Side-chain replacements in a minibinder against a DUF3892 domain-containing protein

The starting design is a 64-residue minibinder that rests its second and third helices against a DUF3892 domain-containing protein from Fructilactobacillus lindneri. All structures here are computed rather than measured, so every effect on binding is a prediction.

Target sequence: MVIIMNDEIIKVHLDNPDSDKESDITSVQLLNGGVVSIELIISYIDSGTKFFYTTASKAIADVEVVRPEGKMPYIRTMHDGTLDDNLLSLPRF

Starting binder sequence: QSTEEIYNSFSEEEQQEVLKFYDKSVEAYRKYFKAKGGKDMSDEDKAEMFDFHVRRVQRMKAQQ

The predicted pose of the binder on its target:
Amino acid sequence: MVIIMNDEIIKVHLDNPDSDKESDITSVQLLNGGVVSIELIISYIDSGTKFFYTTASKAIADVEVVRPEGKMPYIRTMHDGTLDDNLLSLPRF
Amino acid sequence: QSTEEIYNSFSEEEQQEVLKFYDKSVEAYRKYFKAKGGKDMSDEDKAEMFDFHVRRVQRMKAQQ
């Protein structure tokens, strides 16, 4: 049985709407929830929740936290070499 | 149905699971964001985080 600890991201928000950087995502829309800040998303990942999104080609892509030294963490698409897009392919709000 | 109504309907074991994951998420937030100069959690963030874990446990129960 698949554990229902996974949540799907369906939209992304960037304060600069012209940005093309996943690191500029500041909040997301969840399928089973509302708009959630990136700080809370990262906290949920760190405490055991897995997040994913569905690519334009209908593949499932997992989301990971990136923690640059001396900088704030951000989320990005976890690439396995077969994916053709990233989180920025989702609708923006 | 409000978050509190859902939570109160849980068994004691289920309530403890909610609180365990809520505490872990608060700790994770404070370790990384407050310590690195990010803003502290608002009361609204805390309420949202509690609701998230309540509804996650609710979804897990529905699949048993």

The binder's second helix follows a target helix, with Lys24 and Ser25 at target Ser47, Ala28 at Ser43, and Tyr29 at Glu39 and Leu40. Binder Phe33 lies against target Glu39, Ile42, Met72 and Pro73. From the binder's third helix, Glu48 meets target Leu40, Met49 meets Tyr44, and Phe52 touches Asp7, Tyr44, Thr49 and Phe51. Binder Arg56 hydrogen-bonds to target Thr49, and Arg59 forms a salt bridge with target Asp7. Each step makes several replacements in the template, the best design so far, and is compared with it.

In step 1, A28D+E48D+R56P would seem to leave predicted affinity much lower. No reliable bound arrangement emerges. Proline lacks the backbone hydrogen that a helix needs and cannot reproduce the bond from Arg56 to target Thr49. The aspartates put charge near target Ser43 and shorten the side chain that reached Leu40. Any of these could contribute.

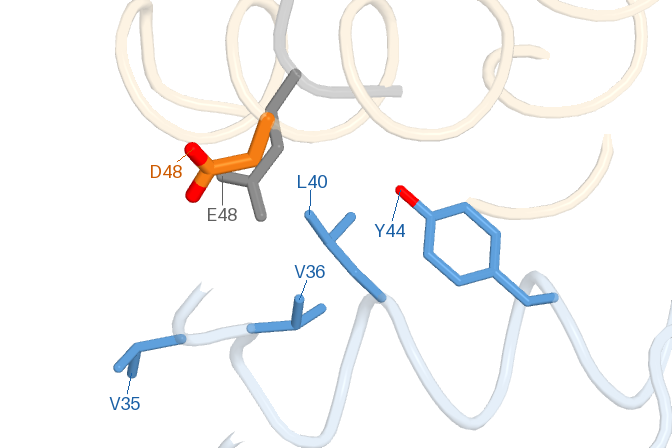
E48D near target Val35, Val36, Leu40 and Tyr44, with the old side chain in gray, the new one in orange and target residues in blue. Dashes in these pictures mark polar contacts in a single prediction; the text follows the consensus of the predictions, so the two can differ.

Applied to the starting design in step 2, Y32H+M41I+R56A is predicted to benefit binding. Binder Tyr32 only grazed target Asp46 and Arg67, whereas His32 hydrogen-bonds to the aspartate and lies against the arginine. Ala56 exchanges the bond to target Thr49 for nonpolar contact with Met5, while Ile41 makes no lasting contact. Binder Phe21 also gains target Ile3, and Asp45 and Met49 gain Leu40. The benefit may come from this broader fit, and the variant becomes the template.

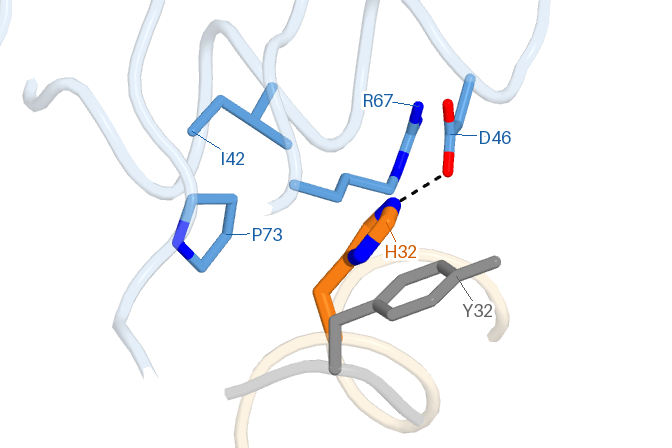
Y32H with target Ile42, Asp46, Arg67 and Pro73.

Step 3 evaluates Y29E+H32Y+E48N+V57I, and the result is predicted to bind far more loosely than the template. The model cannot place it with confidence. Glu29 replaces a ring lying on target Glu39 and Leu40 with a negative charge, which plausibly repels the first and covers the second poorly. Tyr32 was already present in the docked starting design, so it is a weaker suspect. The other replacements alter contacts with target Leu40 and Ile3.

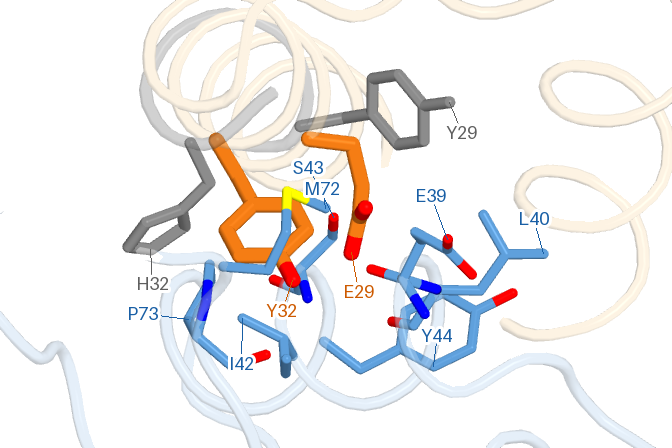
H32Y and Y29E laid onto the template's pose, with target Glu39, Leu40, Ile42, Ser43, Tyr44, Met72 and Pro73.

Checked computationally in step 4, E14R+E17M+S25M+F33I looks like a major downgrade. Again there is no dependable pose. Ile33 probably cannot cover the patch around target Ile42, Met72 and Pro73 as the flat phenyl ring does. Met25 may be too large for the space where serine touched target Tyr44 and bonded to Ser47. Positions 14 and 17 had more peripheral contacts, with target Met1 and Ile3.

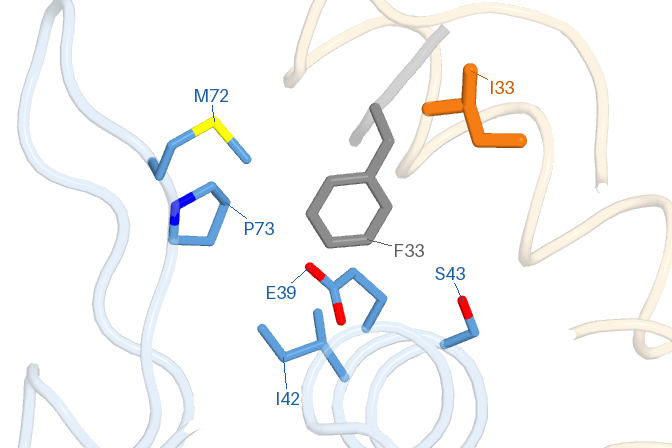
F33I with target Glu39, Ile42, Ser43, Met72 and Pro73.

In step 5, E17V+F21Y+D45P+A56M appears to lower computed affinity sharply. The original residues touched target Ile3, Met5 and Leu40, and none of their replacements keeps a persistent contact, although binder Phe52 picks up target Leu30. The added hydroxyl of Tyr21 may suit the nonpolar Ile3 and Met5 poorly, and Pro45 may disturb the third helix, but these effects cannot be separated.

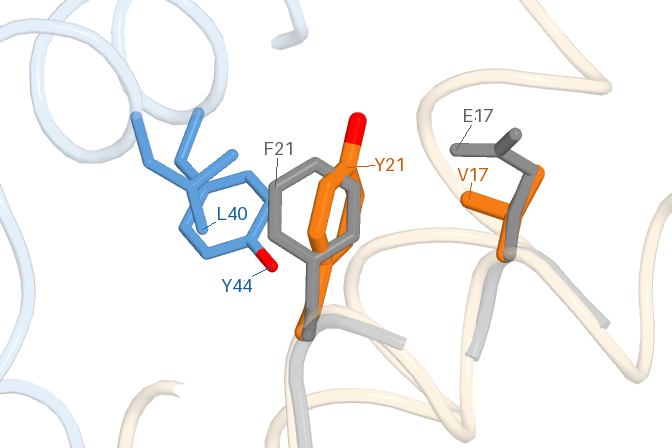
F21Y and E17V, with the template laid onto the variant's pose and target Leu40 and Tyr44 drawn.

Introduced in step 6, F21M+S25K+F52W+A56L is predicted to be highly detrimental. No credible complex is obtained. Lys25 brings length and charge to a close approach to target Tyr44, and Trp52 enlarges a ring already fitted against target Tyr44, Thr49 and Phe51. Crowding is a reasonable inference, perhaps compounded by the changes at positions 21 and 56, which both faced target Met5.

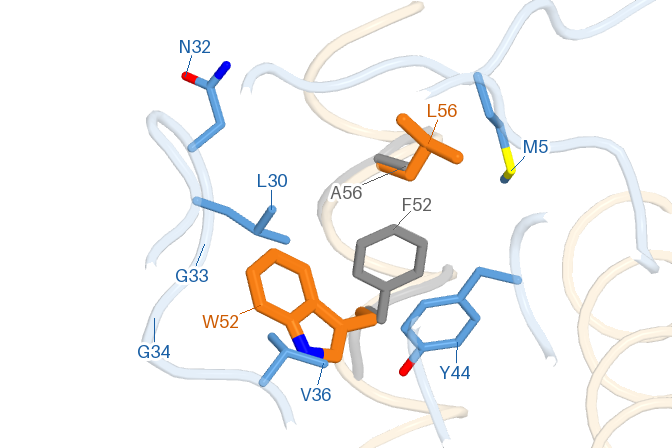
F52W and A56L laid onto the template's pose, with target Met5, Leu30, Asn32, Gly33, Gly34, Val36 and Tyr44.

Step 7 tests F21A+F33M+D45M+V57I and yields a much looser binder in the model. Ala21 loses target Ile3 and only brushes Met5 and Ser47. Met33 holds none of the phenylalanine's contacts, Met45 leaves target Leu40, and binder Ser25 loses its bond to Ser47. Ile57 moves from target Ile3 to Met5 and binder Lys36 reaches target Met72, but these contacts apparently cannot make up for two missing aromatic rings.

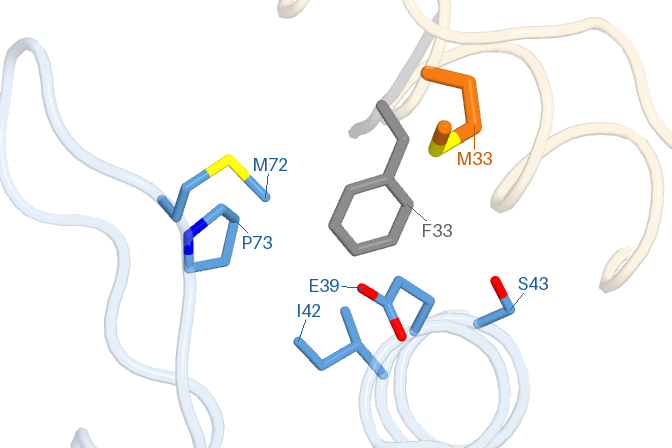
F33M with target Glu39, Ile42, Ser43, Met72 and Pro73.

Modelled in step 8, E17N+E48L+A56F+R59F looks like a severe setback for binding. Asn17 and Leu48 retain target Ile3 and Leu40, and Phe56 spreads across target Ile3, Ile4, Met5 and Asn6. However, Phe59 loses the arginine's contact with target Asn32, while binder Lys24, Tyr29 and His53 lose Ser47, Glu39 and Tyr44, respectively. The large ring at position 56 may gain local contact by displacing the binder from the target helix.

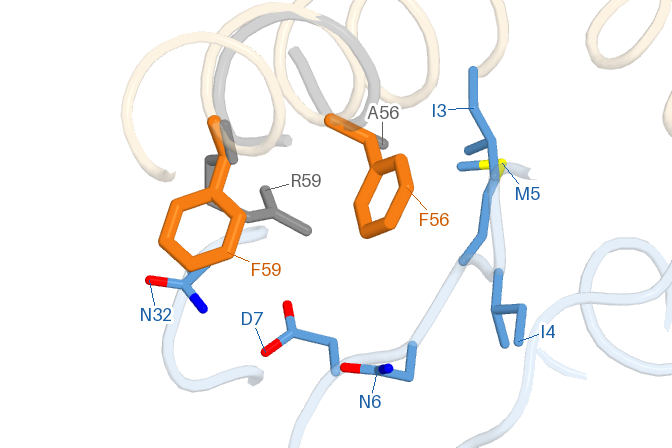
A56F and R59F with target Ile3, Ile4, Met5, Asn6, Asp7 and Asn32.

In step 9, E17I+Y29F+K36P+A56N would seem to raise predicted affinity. Asn56 keeps target Met5 and adds a hydrogen bond to the backbone of Asn6, a natural partner for a short amide. Ile17 gives target Ile3 a nonpolar neighbor in place of a charged one. Phe29 retains target Leu40 and a backbone bond to Ser43 but loses Glu39, and Pro36, in a loop, has no stable contact. Binder Val57 and Met60 gain target Met5 and Ile4. A better hold on the target's N-terminal segment is a likely explanation, and all four replacements enter the template.

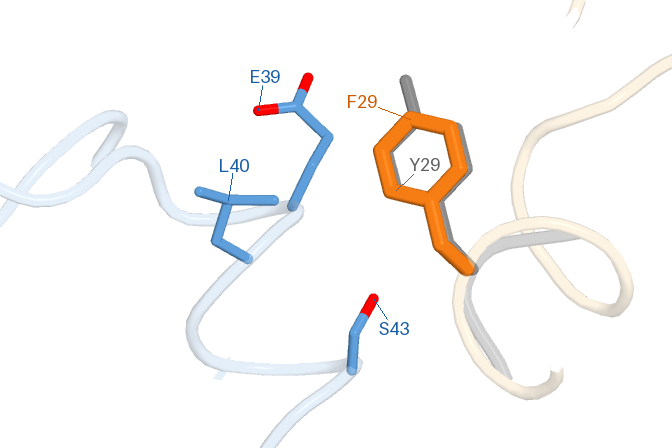
Y29F with target Glu39, Leu40 and Ser43.

Applied in step 10, K24L+A28L+H32E+F33M is predicted to harm binding substantially. The binder shifts, and all four positions lose steady contact with the target. Glu32 places an acid where histidine bonded to both target Asp46 and Arg67, and may be repelled by the aspartate. Met33 again fails to stand in for the ring. The damage extends to the third helix, where binder Asp45 and Met49 leave target Leu40 and Asn56 loses its bond to Asn6.

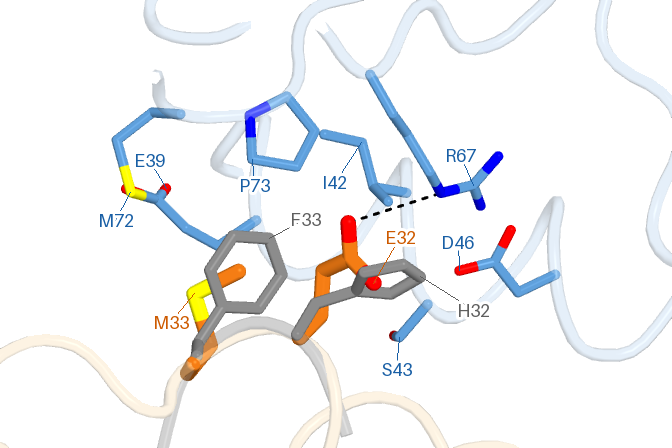
F33M and H32E with target Glu39, Ile42, Ser43, Asp46, Arg67, Met72 and Pro73.

Step 11 examines K24R+A28R+N56E+R59D, which is expected to bind much more weakly than the template. Arg24 adds a bond to the backbone of target Ser47, Arg28 lies on Asp46, and Asp59 bonds to Asn32. Yet positions 56 and 59 both give up their bonds to the backbone of target Asn6, and Glu56 sits close to the like-charged Asp7. Binder Phe21 and Val57 also lose target Met5. Repulsion and lost backbone bonds probably outweigh the new contacts.

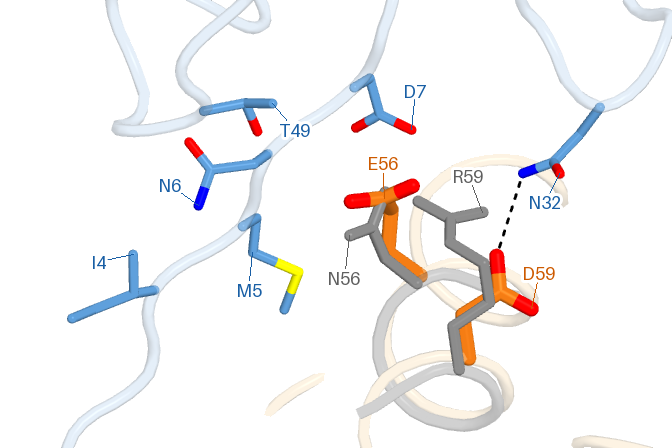
N56E and R59D with target Ile4, Met5, Asn6, Asp7, Asn32 and Thr49.

Assessed by computation in step 12, M49F+F52G+M60Y+Q64Y looks like a large downgrade. Phe52 covered target Leu30, Tyr44, Thr49 and Phe51, whereas glycine scarcely reaches Tyr44. Emptying this central site with a residue that also destabilizes helices is the likeliest cause. Phe49 adds target Ser43, but Tyr60 loses Ile4, Tyr64 finds no regular partner, and binder His32 loses its bond to target Asp46.

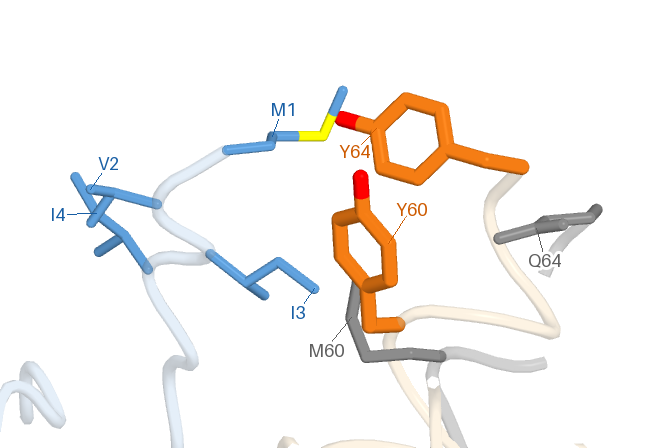
M60Y and Q64Y with target Met1, Val2, Ile3 and Ile4.

In step 13, K24L+M49I+Q64N appears to leave modelled affinity lower. Leu24 still touches target Ser47, Ile49 still touches Leu40 and Tyr44, and Asn64 remains marginal, so the replaced residues' own contacts do not explain the decline. Elsewhere, binder Asp45 loses target Leu40, His53 loses Tyr44, and Asn56 loses its bond to Asn6. Branched isoleucine may seat the third helix less well than flexible methionine.

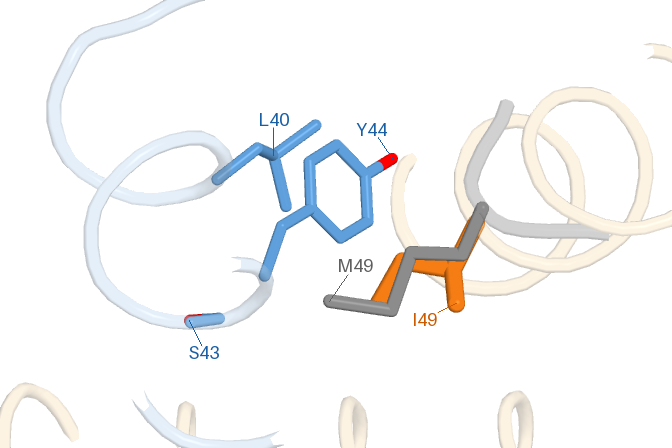
M49I with target Leu40, Ser43 and Tyr44.

Made in step 14, I17L+A28Y+H32N+F33H is predicted to be detrimental to binding. Leu17 keeps target Ile3, and Tyr28 extends from Ser43 to Asp46 and Ser47. Asn32 of the binder preserves the bonds to target Asp46 and Arg67 but no longer packs against the arginine. His33 retains only target Glu39, suggesting that a smaller, polar ring is a poor match for Ile42, Met72 and Pro73.

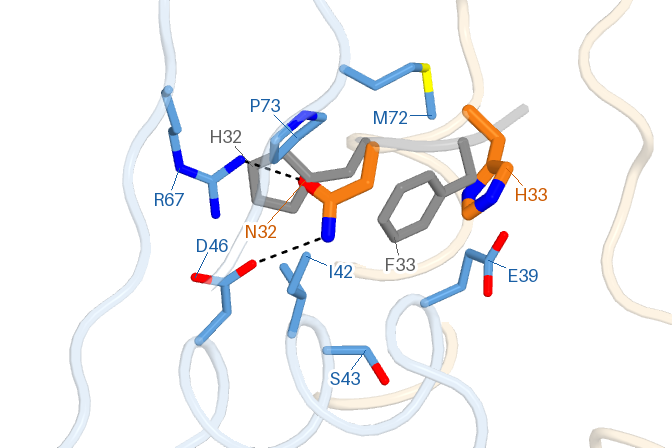
H32N and F33H with target Glu39, Ile42, Ser43, Asp46, Arg67, Met72 and Pro73.

Step 15 evaluates F21H+H32Y+D45M, and the variant is predicted to bind about as tightly as the template. His21 maintains contact with target Met5. Tyr32 both packs against and bonds to target Arg67, though it does not bond to Asp46. Met45 loses target Leu40, while binder Glu13, Ser25 and Ala28 gain Met1, Ser43 and Asp46, respectively. Positions 21 and 32 thus seem to accept another ring in this setting, and the template is retained.

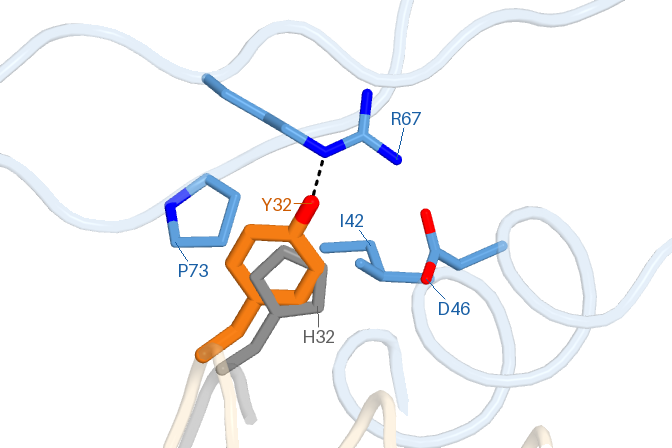
H32Y with target Ile42, Asp46, Arg67 and Pro73.

Checked in the model in step 16, S25A+K34V+D45I+H53F looks like an upgrade. Ile45 and Phe53 keep their predecessors' partners, target Leu40 for the first and Met5 and Tyr44 for the second, but now offer hydrophobic surface to these largely nonpolar residues. Ala25 only skims the target helix, and Val34, like the lysine before it, makes no sustained contact. Binder Phe21 gains target Ser47 and Ala28 gains Asp46, while His32 loses its bond to Asp46. Better-matched chemistry plausibly accounts for the gain, though no replacement is isolated. The variant becomes the template.

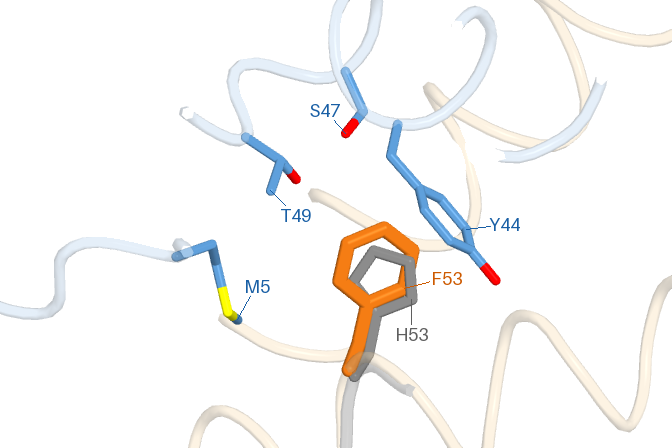
H53F with target Met5, Tyr44, Ser47 and Thr49.

This template is the best design overall, with a confidently modelled interface and far better predicted binding than the start. It carries E17I+S25A+Y29F+Y32H+K34V+K36P+M41I+D45I+H53F+R56N.

Final binder sequence: QSTEEIYNSFSEEEQQIVLKFYDKAVEAFRKHFVAPGGKDISDEIKAEMFDFFVRNVQRMKAQQ

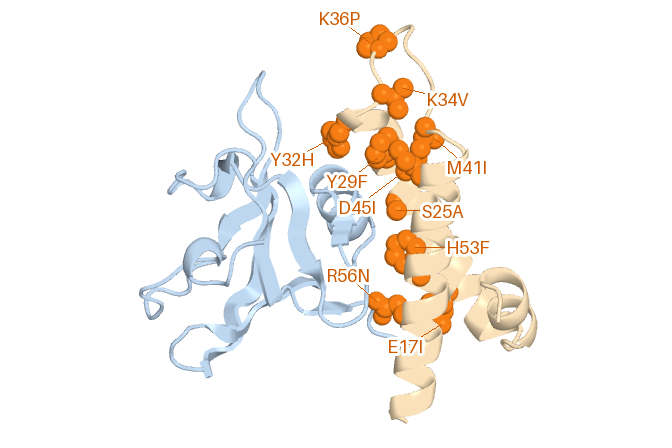
The final complex, with the target in pale blue, the binder in pale orange and side chains that differ from the start as orange spheres.

The predictions favor a binder that covers the target's nonpolar surfaces with closely fitted side chains. Binder Phe33 serves target Ile42, Met72 and Pro73, and Phe52 serves Tyr44, Thr49 and Phe51. Every variant that replaces either ring fares worse, although always alongside other changes. Binder Phe29, Ile45, Met49 and Phe53 cover target Leu40 and Tyr44, while Ile17, Val57 and a ring at position 21 meet target Ile3 and Met5. Binder positions 25 and 28, close to the target helix, appear to do best when small.

The favored polar contacts are a hydrogen-bonding ring at binder position 32 against target Arg67, and binder Asn56 and Arg59 bonded to the backbone of target Asn6. The models argue against acids facing target Asp7, Glu39 or Asp46, against proline or glycine within the third helix, and against bulky replacements that gain local contacts while loosening the rest of the interface.